Interviewer: The target is Dnd system-associated protein 4 from Alienimonas californiensis.

Target sequence: MKDRVGIPEGYSDLMERLRRDDREGVFDTNQKTLMFAAAVGWATARDEVDLTEQVPSKTGDSIRLDIFRTADDLPFLDALAVDREDDLKVMSDERQPDRITLFEQYAAAGLAKMRHYCIEDNPDSLLDGLIRLMTDLDREAGGDLPGLDGVF

Starting binder: MSEEEEEFEELLEENRELLEELLKEAKERGDEELRRFLVDALILQVMFSDLFEAVKERGEAENAEKFIELIKRSNERIKELQEEYESR

Predicted structure:
Amino acid sequence: MKDRVGIPEGYSDLMERLRRDDREGVFDTNQKTLMFAAAVGWATARDEVDLTEQVPSKTGDSIRLDIFRTADDLPFLDALAVDREDDLKVMSDERQPDRITLFEQYAAAGLAKMRHYCIEDNPDSLLDGLIRLMTDLDREAGGDLPGLDGVF
Amino acid sequence: MSEEEEEFEELLEENRELLEELLKEAKERGDEELRRFLVDALILQVMFSDLFEAVKERGEAENAEKFIELIKRSNERIKELQEEYESR
């Protein structure tokens, strides 16, 4: 049974820069980086990805699901899955591989957006890039997303 | 830690707990529309929570104040939903 979350191939450099270990870093852990990325993917790319396909990742470049469980973050993965399938059965133990795969798909989509805002746009800082990303998400949502409508 | 940052952290923790309780009740009662809204709110709250630590530690006051205002509005919206749900 799949019990590890793969880091999407091609994004290890971006994730390393986003880690707080760097002076410009934003997130404490790769786990938090992937969760933020998955939320971005959920907000921006729900209709654009095939959420049943495996995301390519390098062998051994993954995070144990137990790390998410210990941090009480499994409800976030459940939320993404329930939102996508609109069916509580996706939360069953036998569907765990599907929930992880969906999370990875959303995270890969989100990392592509984050690369654009944080690297390609060449912002003053990585954090400034992410704040602009959130500002644009709020503008584009137009009141469809709770808590974002009109705040930025 | 400023008073505003402490207030925000307390508000975030309280609303996270209330949101999780309300989501559990919505799942048990089968209220699909409320559940979908609360799932969306939980996802957004994670995004805000993840960035808050960086905003706080970097000391960028303009971004910090803007980000705190965003979270306050989101938390007020969640509280309004909880009140509406409890009145049913």

Designer: All structures and binding changes here are computed, not measured, and reflect how a model rates each variant's interface.

Interviewer: What happens with L44A+F48Y+K66E in the binder?

Designer: The starting design has no reliable placement on the target, so these residues have no known partners. The mutant ranks lower. It is also unplaced, leaving no contacts to explain why.

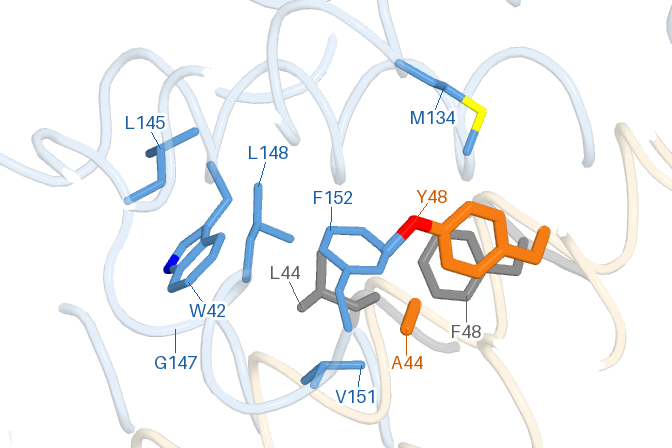
Binder mutations F48Y and L44A near target W42, M134 and L148, with old side chains gray, new ones orange and target residues blue. Here and below, any dashes link polar atoms that lie close in one sampled model; only those that persist from model to model count as bonds in the text.

Interviewer: And E32S+R58L+R73F, which removes charges from helices 2 and 3?

Designer: Their original contacts are likewise unknown. Predicted binding is reduced, and the binding position remains uncertain.

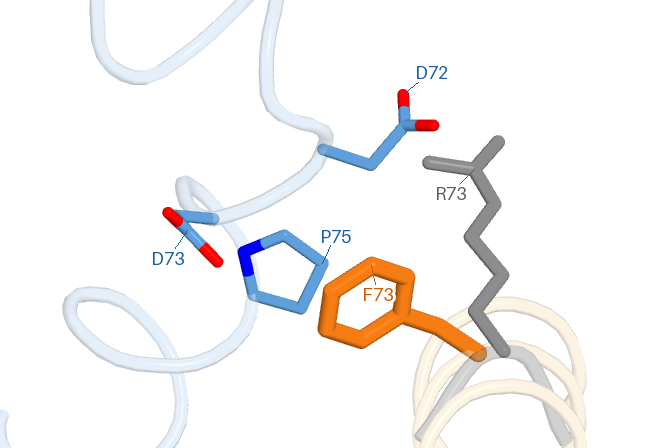
R73F near target D72, D73 and P75, with the old binder laid onto the new pose.

Interviewer: How about D40K+M47A+L51A, all in helix 2?

Designer: Again there are no established partners, and the modelled interaction gets weaker. The alanines remove hydrophobic surface, but without a trustworthy pose that explanation is a guess.

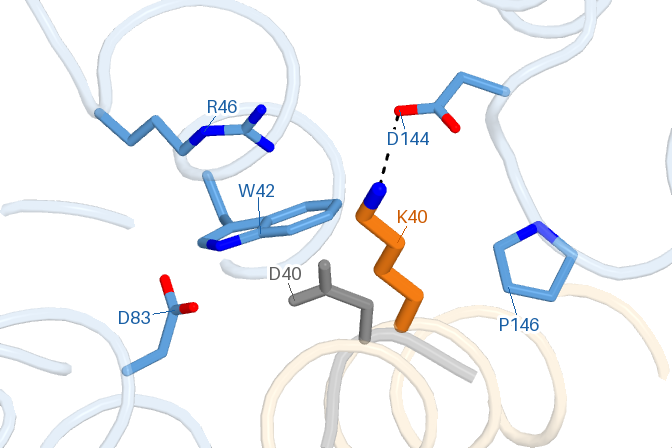
D40K near target W42, R46 and D83.

Interviewer: What does A54I+L70I+R73L do to the still unplaced starting design?

Designer: It ranks lower. These hydrophobic substitutions produce no dependable pose, so the starting sequence stays.

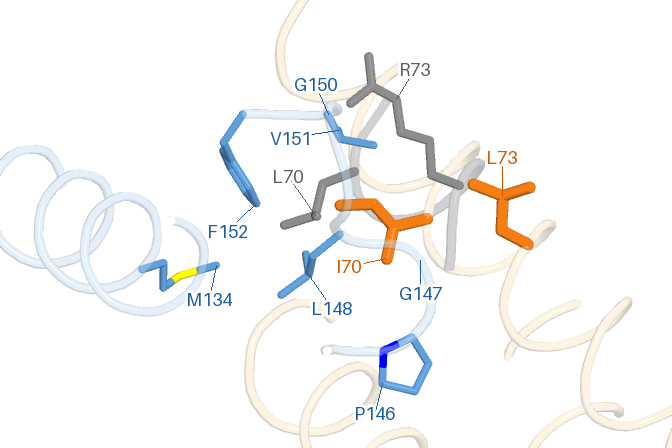
L70I and R73L near target M134, L148, V151 and F152.

Interviewer: And L38S+V39L+D50L, in helix 2 of that same design?

Designer: The modelled interface improves greatly, making this the best design so far. The binder now settles into place: L39 lies against target A79 and V82, and L50 against target F27, K32, M35 and F36. S38 has no consistent partner. Replacing a carboxylate with leucine probably suits that largely hydrophobic patch, although the mutations come together.

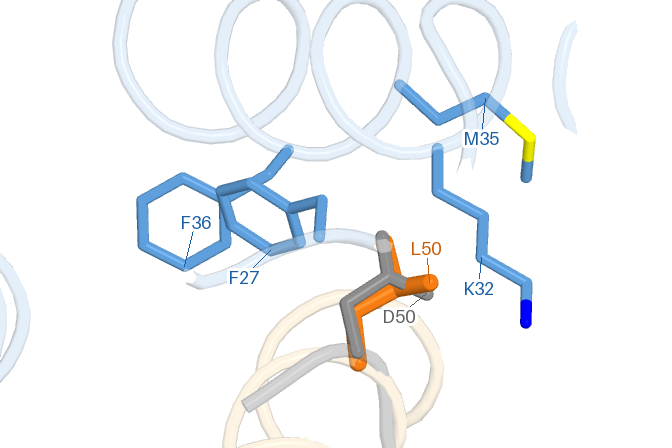
D50L beside target F27, K32, M35 and F36.

Interviewer: From there, what about R35Y+S38V+L50D?

Designer: Binder R35 forms a salt bridge with target D86, S38 has no regular partner, and L50 occupies the patch just described. The change is predicted to impair binding. Y35 reaches target A79, V82, L88 and M91 but gives up the bridge, V38 finds no partner, and D50 loses target M35 and F36. Both losses plausibly count.

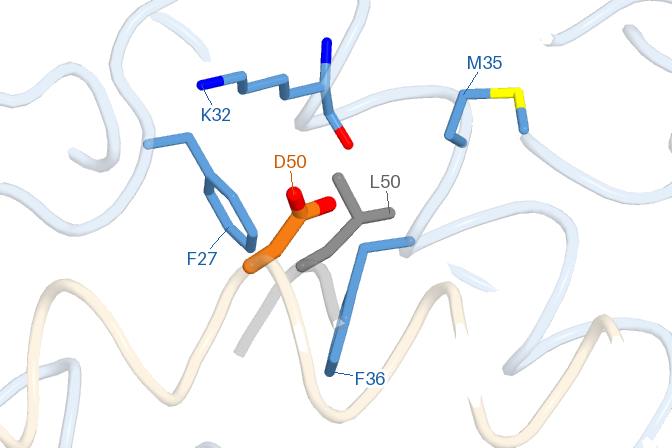
L50D beside target F27, K32, M35 and F36.

Interviewer: How does E32R+R36H+A54I fare?

Designer: Binder E32 sits close to the like-charged target D86, R36 pairs with that aspartate, and A54 touches target V26. The modelled interaction gets stronger, so all three are carried forward. R32 now bridges to target D86, H36 hydrogen-bonds to target D83 and D86, and I54 meets target L127. Turning repulsion into attraction is a likely contributor, even though binder E53 loses its bridge to target K32.

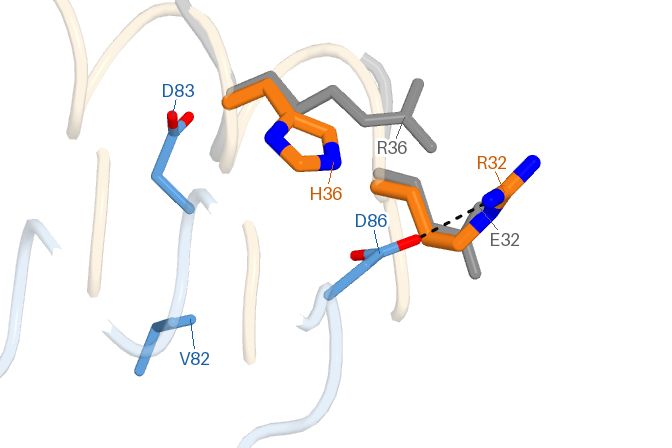
R36H and E32R beside target V82, D83 and D86.

Interviewer: What comes of L18N+L42F+V46I?

Designer: Binder L18, in helix 1, has no stable target contact, L42 grazes target P75 and A79, and V46 touches target F76. This ranks below the best design so far. F42 presses more fully on the same partners and I46 keeps its own, so the contacts don't explain the drop. Polar N18 might disturb the binder's fold.

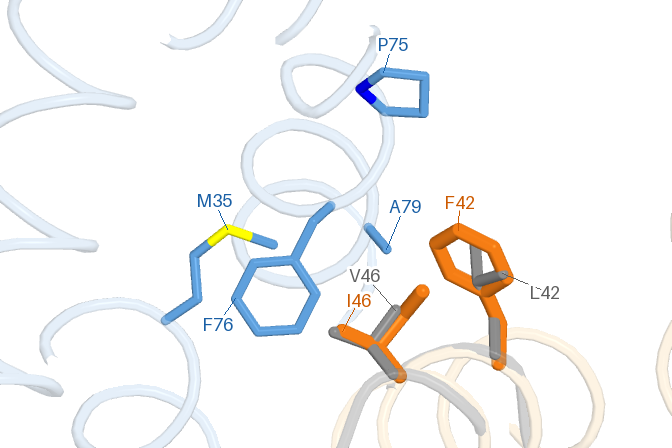
L42F and V46I beside target M35, P75, F76 and A79.

Interviewer: And I43V+E60K+R73P?

Designer: Binder I43 nestles among target A39, W42, F76, A79 and L80. Loop residue E60 is near the like-charged target D128, while R73 bridges to target D149 and touches V151. The modelled interface deteriorates sharply, and the pose shifts. The smaller V43 loses target A79 and L80, K60 hydrogen-bonds to the backbone of target F152, and P73 loses both partners. Proline probably disrupts helix 3 as well.

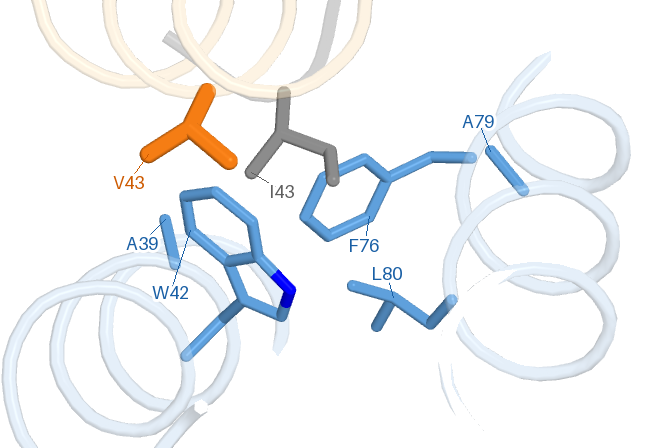
I43V among target A39, W42, F76, A79 and L80.

Interviewer: What about H36R+A41K+L70R?

Designer: Binder H36 hydrogen-bonds to target D83 and D86, A41 touches target P146, and L70 rests on target V151 and F152. Predicted binding is reduced. R36 bridges to target D83 but approaches the target's positive R46. K41 lies along target L148, V151 and F152, and R70 bridges to target D138 while losing V151. Repulsion and charges beside hydrophobic residues may outweigh the new salt bridges.

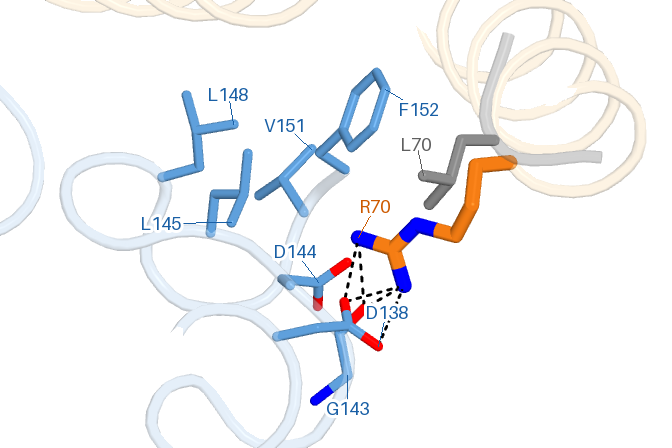
L70R near target D138, L148, V151 and F152.

Interviewer: How does the model treat R35S+I54L+R73Y?

Designer: Binder R35 pairs with target D86 and touches L88, I54 contacts target L127, and R73 pairs with target D149. The mutant ranks far lower and can no longer be placed reliably. Removing salt bridges at both ends of the interface is a plausible cause, though I54L may contribute.

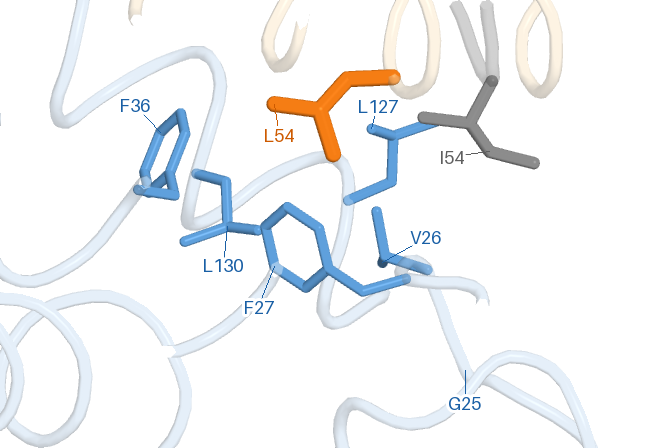
I54L near target F27, F36, L127 and L130.

Interviewer: And A41V+L50A+L70I?

Designer: Binder A41 touches target P146, L50 covers target K32, M35 and F36, and L70 meets target V151 and F152. The modelled interaction gets weaker. V41 keeps its partner and I70 adds target G147 and L148, but A50 reaches only target F27. As with aspartate, the shorter side chain at 50 seems to leave that patch underfilled.

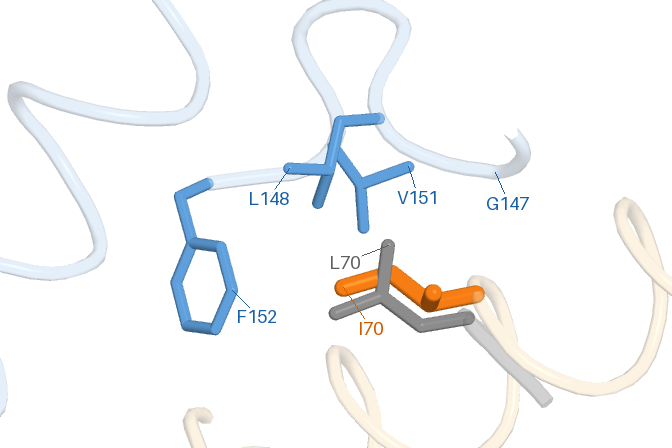
L70I beside target G147, L148, V151 and F152.

Interviewer: What is the effect of R32K+L39F+N63E?

Designer: Binder R32 bridges to target D86, L39 fits against target A79, V82 and D83, and N63 contacts target I131. Predicted binding falls steeply. K32 still touches target D86 but without the bridge, F39 loses target D83, and E63 only brushes target I131 and F152. Keeping a charge or hydrophobic character may not be enough when reach and shape change.

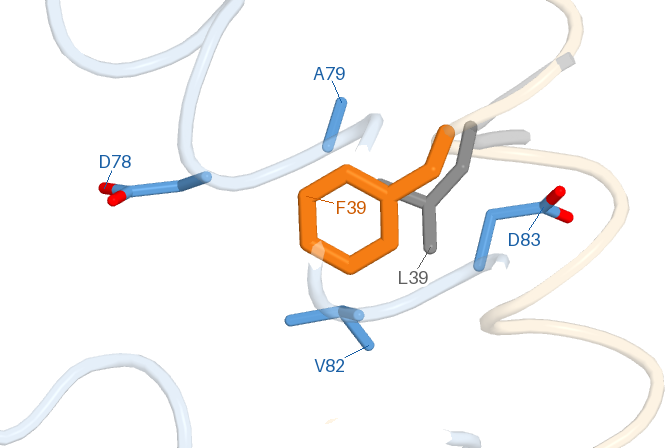
L39F beside target A79, V82 and D83.

Interviewer: And R32Q+L39T+R73E?

Designer: Binder R32 and R73 pair with target D86 and D149 respectively, and L39 has the partners just named. The modelled interface deteriorates badly, leaving no credible pose. Neutralizing one arginine and reversing the other's charge probably suits these acidic sites poorly, and threonine offers less hydrophobic surface than leucine.

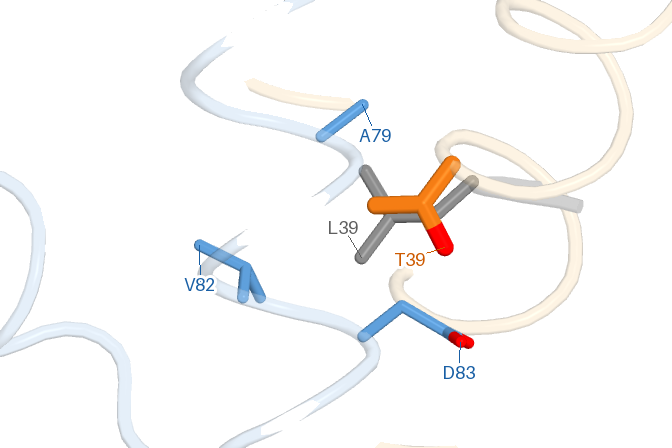
L39T near target A79, V82 and D83.

Interviewer: What about F37L+V55L+R58K?

Designer: Binder F37 touches target P146, V55 and R58 both contact target L127, and R58 also hydrogen-bonds to the backbone of target R23 and G25. The mutant ranks much lower, with its placement uncertain. Lysine may be unable to reproduce arginine's spread of hydrogen bonds, but no mutation can be singled out.

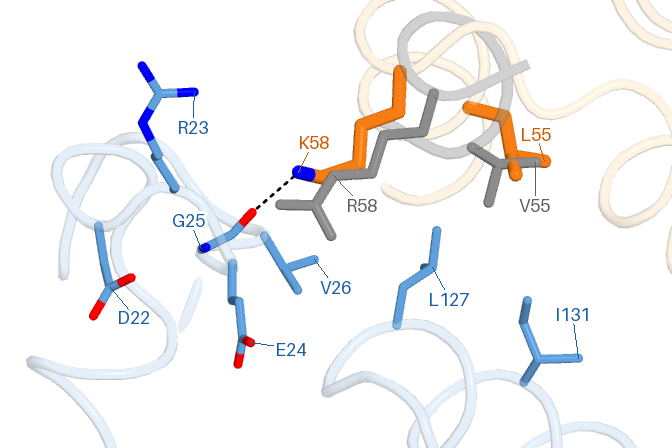
R58K and V55L near target R23, G25 and L127.

Interviewer: How does L44M+L70I+R73G turn out?

Designer: Binder L44 sits against target W42, L145, P146 and L148, L70 against target V151 and F152, and R73 bridges to target D149. This is predicted to impair binding. M44 retains only target W42 and L148, I70 skims target G147 and L148, and G73 has no lasting contact. Thinner packing and the missing bridge could both be responsible.

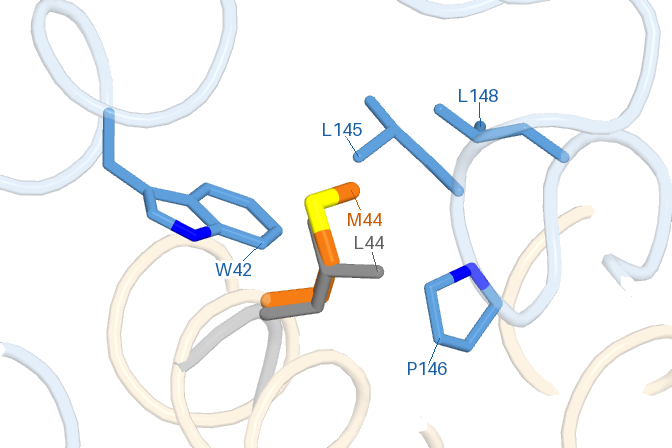
L44M near target W42, L145, P146 and L148.

Interviewer: And D40E+L44W+V46I?

Designer: Binder D40 touches target W42 and P146, close to the like-charged D83. L44 has the same partners as before, and V46 contacts target F76. Predicted binding is greatly improved, and this becomes the best design so far. The pose shifts, with W44 now against target M134, L137 and D138. E40 keeps target W42 without the nearby like charge, and I46 adds target M35. The broad tryptophan ring and relieved repulsion probably help. V46I also appeared in a lower-ranking mutant, so its own contribution is unclear.

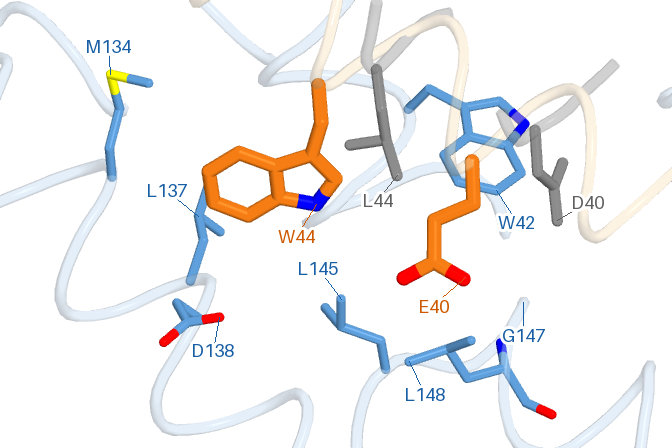
L44W and D40E near target W42, M134, L137 and D138.

Interviewer: From that design, what does I43Q+I46F+R58D do?

Designer: Binder I43 contacts target A39, W42 and F76, and I46 contacts target M35 and F76. R58 hydrogen-bonds to the backbone of target E24 and G25, though near the positive R20. The modelled interaction gets far weaker, and the pose becomes unreliable. Glutamine probably suits the hydrophobic site poorly, phenylalanine may crowd its neighbors, and aspartate cannot donate those hydrogen bonds.

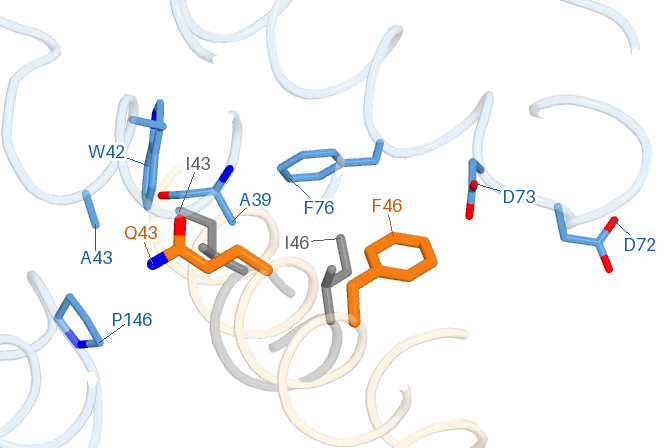
I43Q and I46F near target A39, W42 and F76.

Interviewer: Which design is best overall?

Designer: The one combining L38S+V39L+D50L, E32R+R36H+A54I and D40E+L44W+V46I. It ranks far above the start, with a confidently predicted interface.

Final binder: MSEEEEEFEELLEENRELLEELLKEAKERGDRELRHFSLEALIWQIMFSLLFEIVKERGEAENAEKFIELIKRSNERIKELQEEYESR

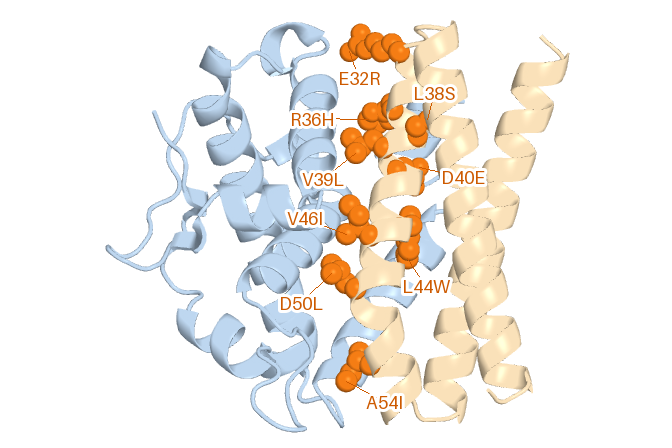
The final complex, with the target pale blue, the binder pale orange and side chains that differ from the start as orange spheres.

Interviewer: What does this target want from a binder?

Designer: The predictions favor a hydrophobic face on helix 2, with medium-sized aliphatic side chains at its center. Binder L39, I43 and I46 gather around target F76, while M47, L50 and L51 cover target F36. Binder I54 and V55 meet target L127, and the large aromatic W44 joins F48, along with F67 and L70 from helix 3, around target M134.

At the edges, they favor arginines and hydrogen bonding. Binder R32 and R35 pair with target D86, H36 bonds to target D83, R58 bonds to the backbone of target E24 and G25, and R73 and R77 pair with target D138.

They disfavor acids facing those aspartates, small or polar side chains at binder positions 39, 43 and 50, and proline or glycine at 73. Even conservative swaps warrant caution. Since every mutant combines mutations, each of these preferences remains an inference.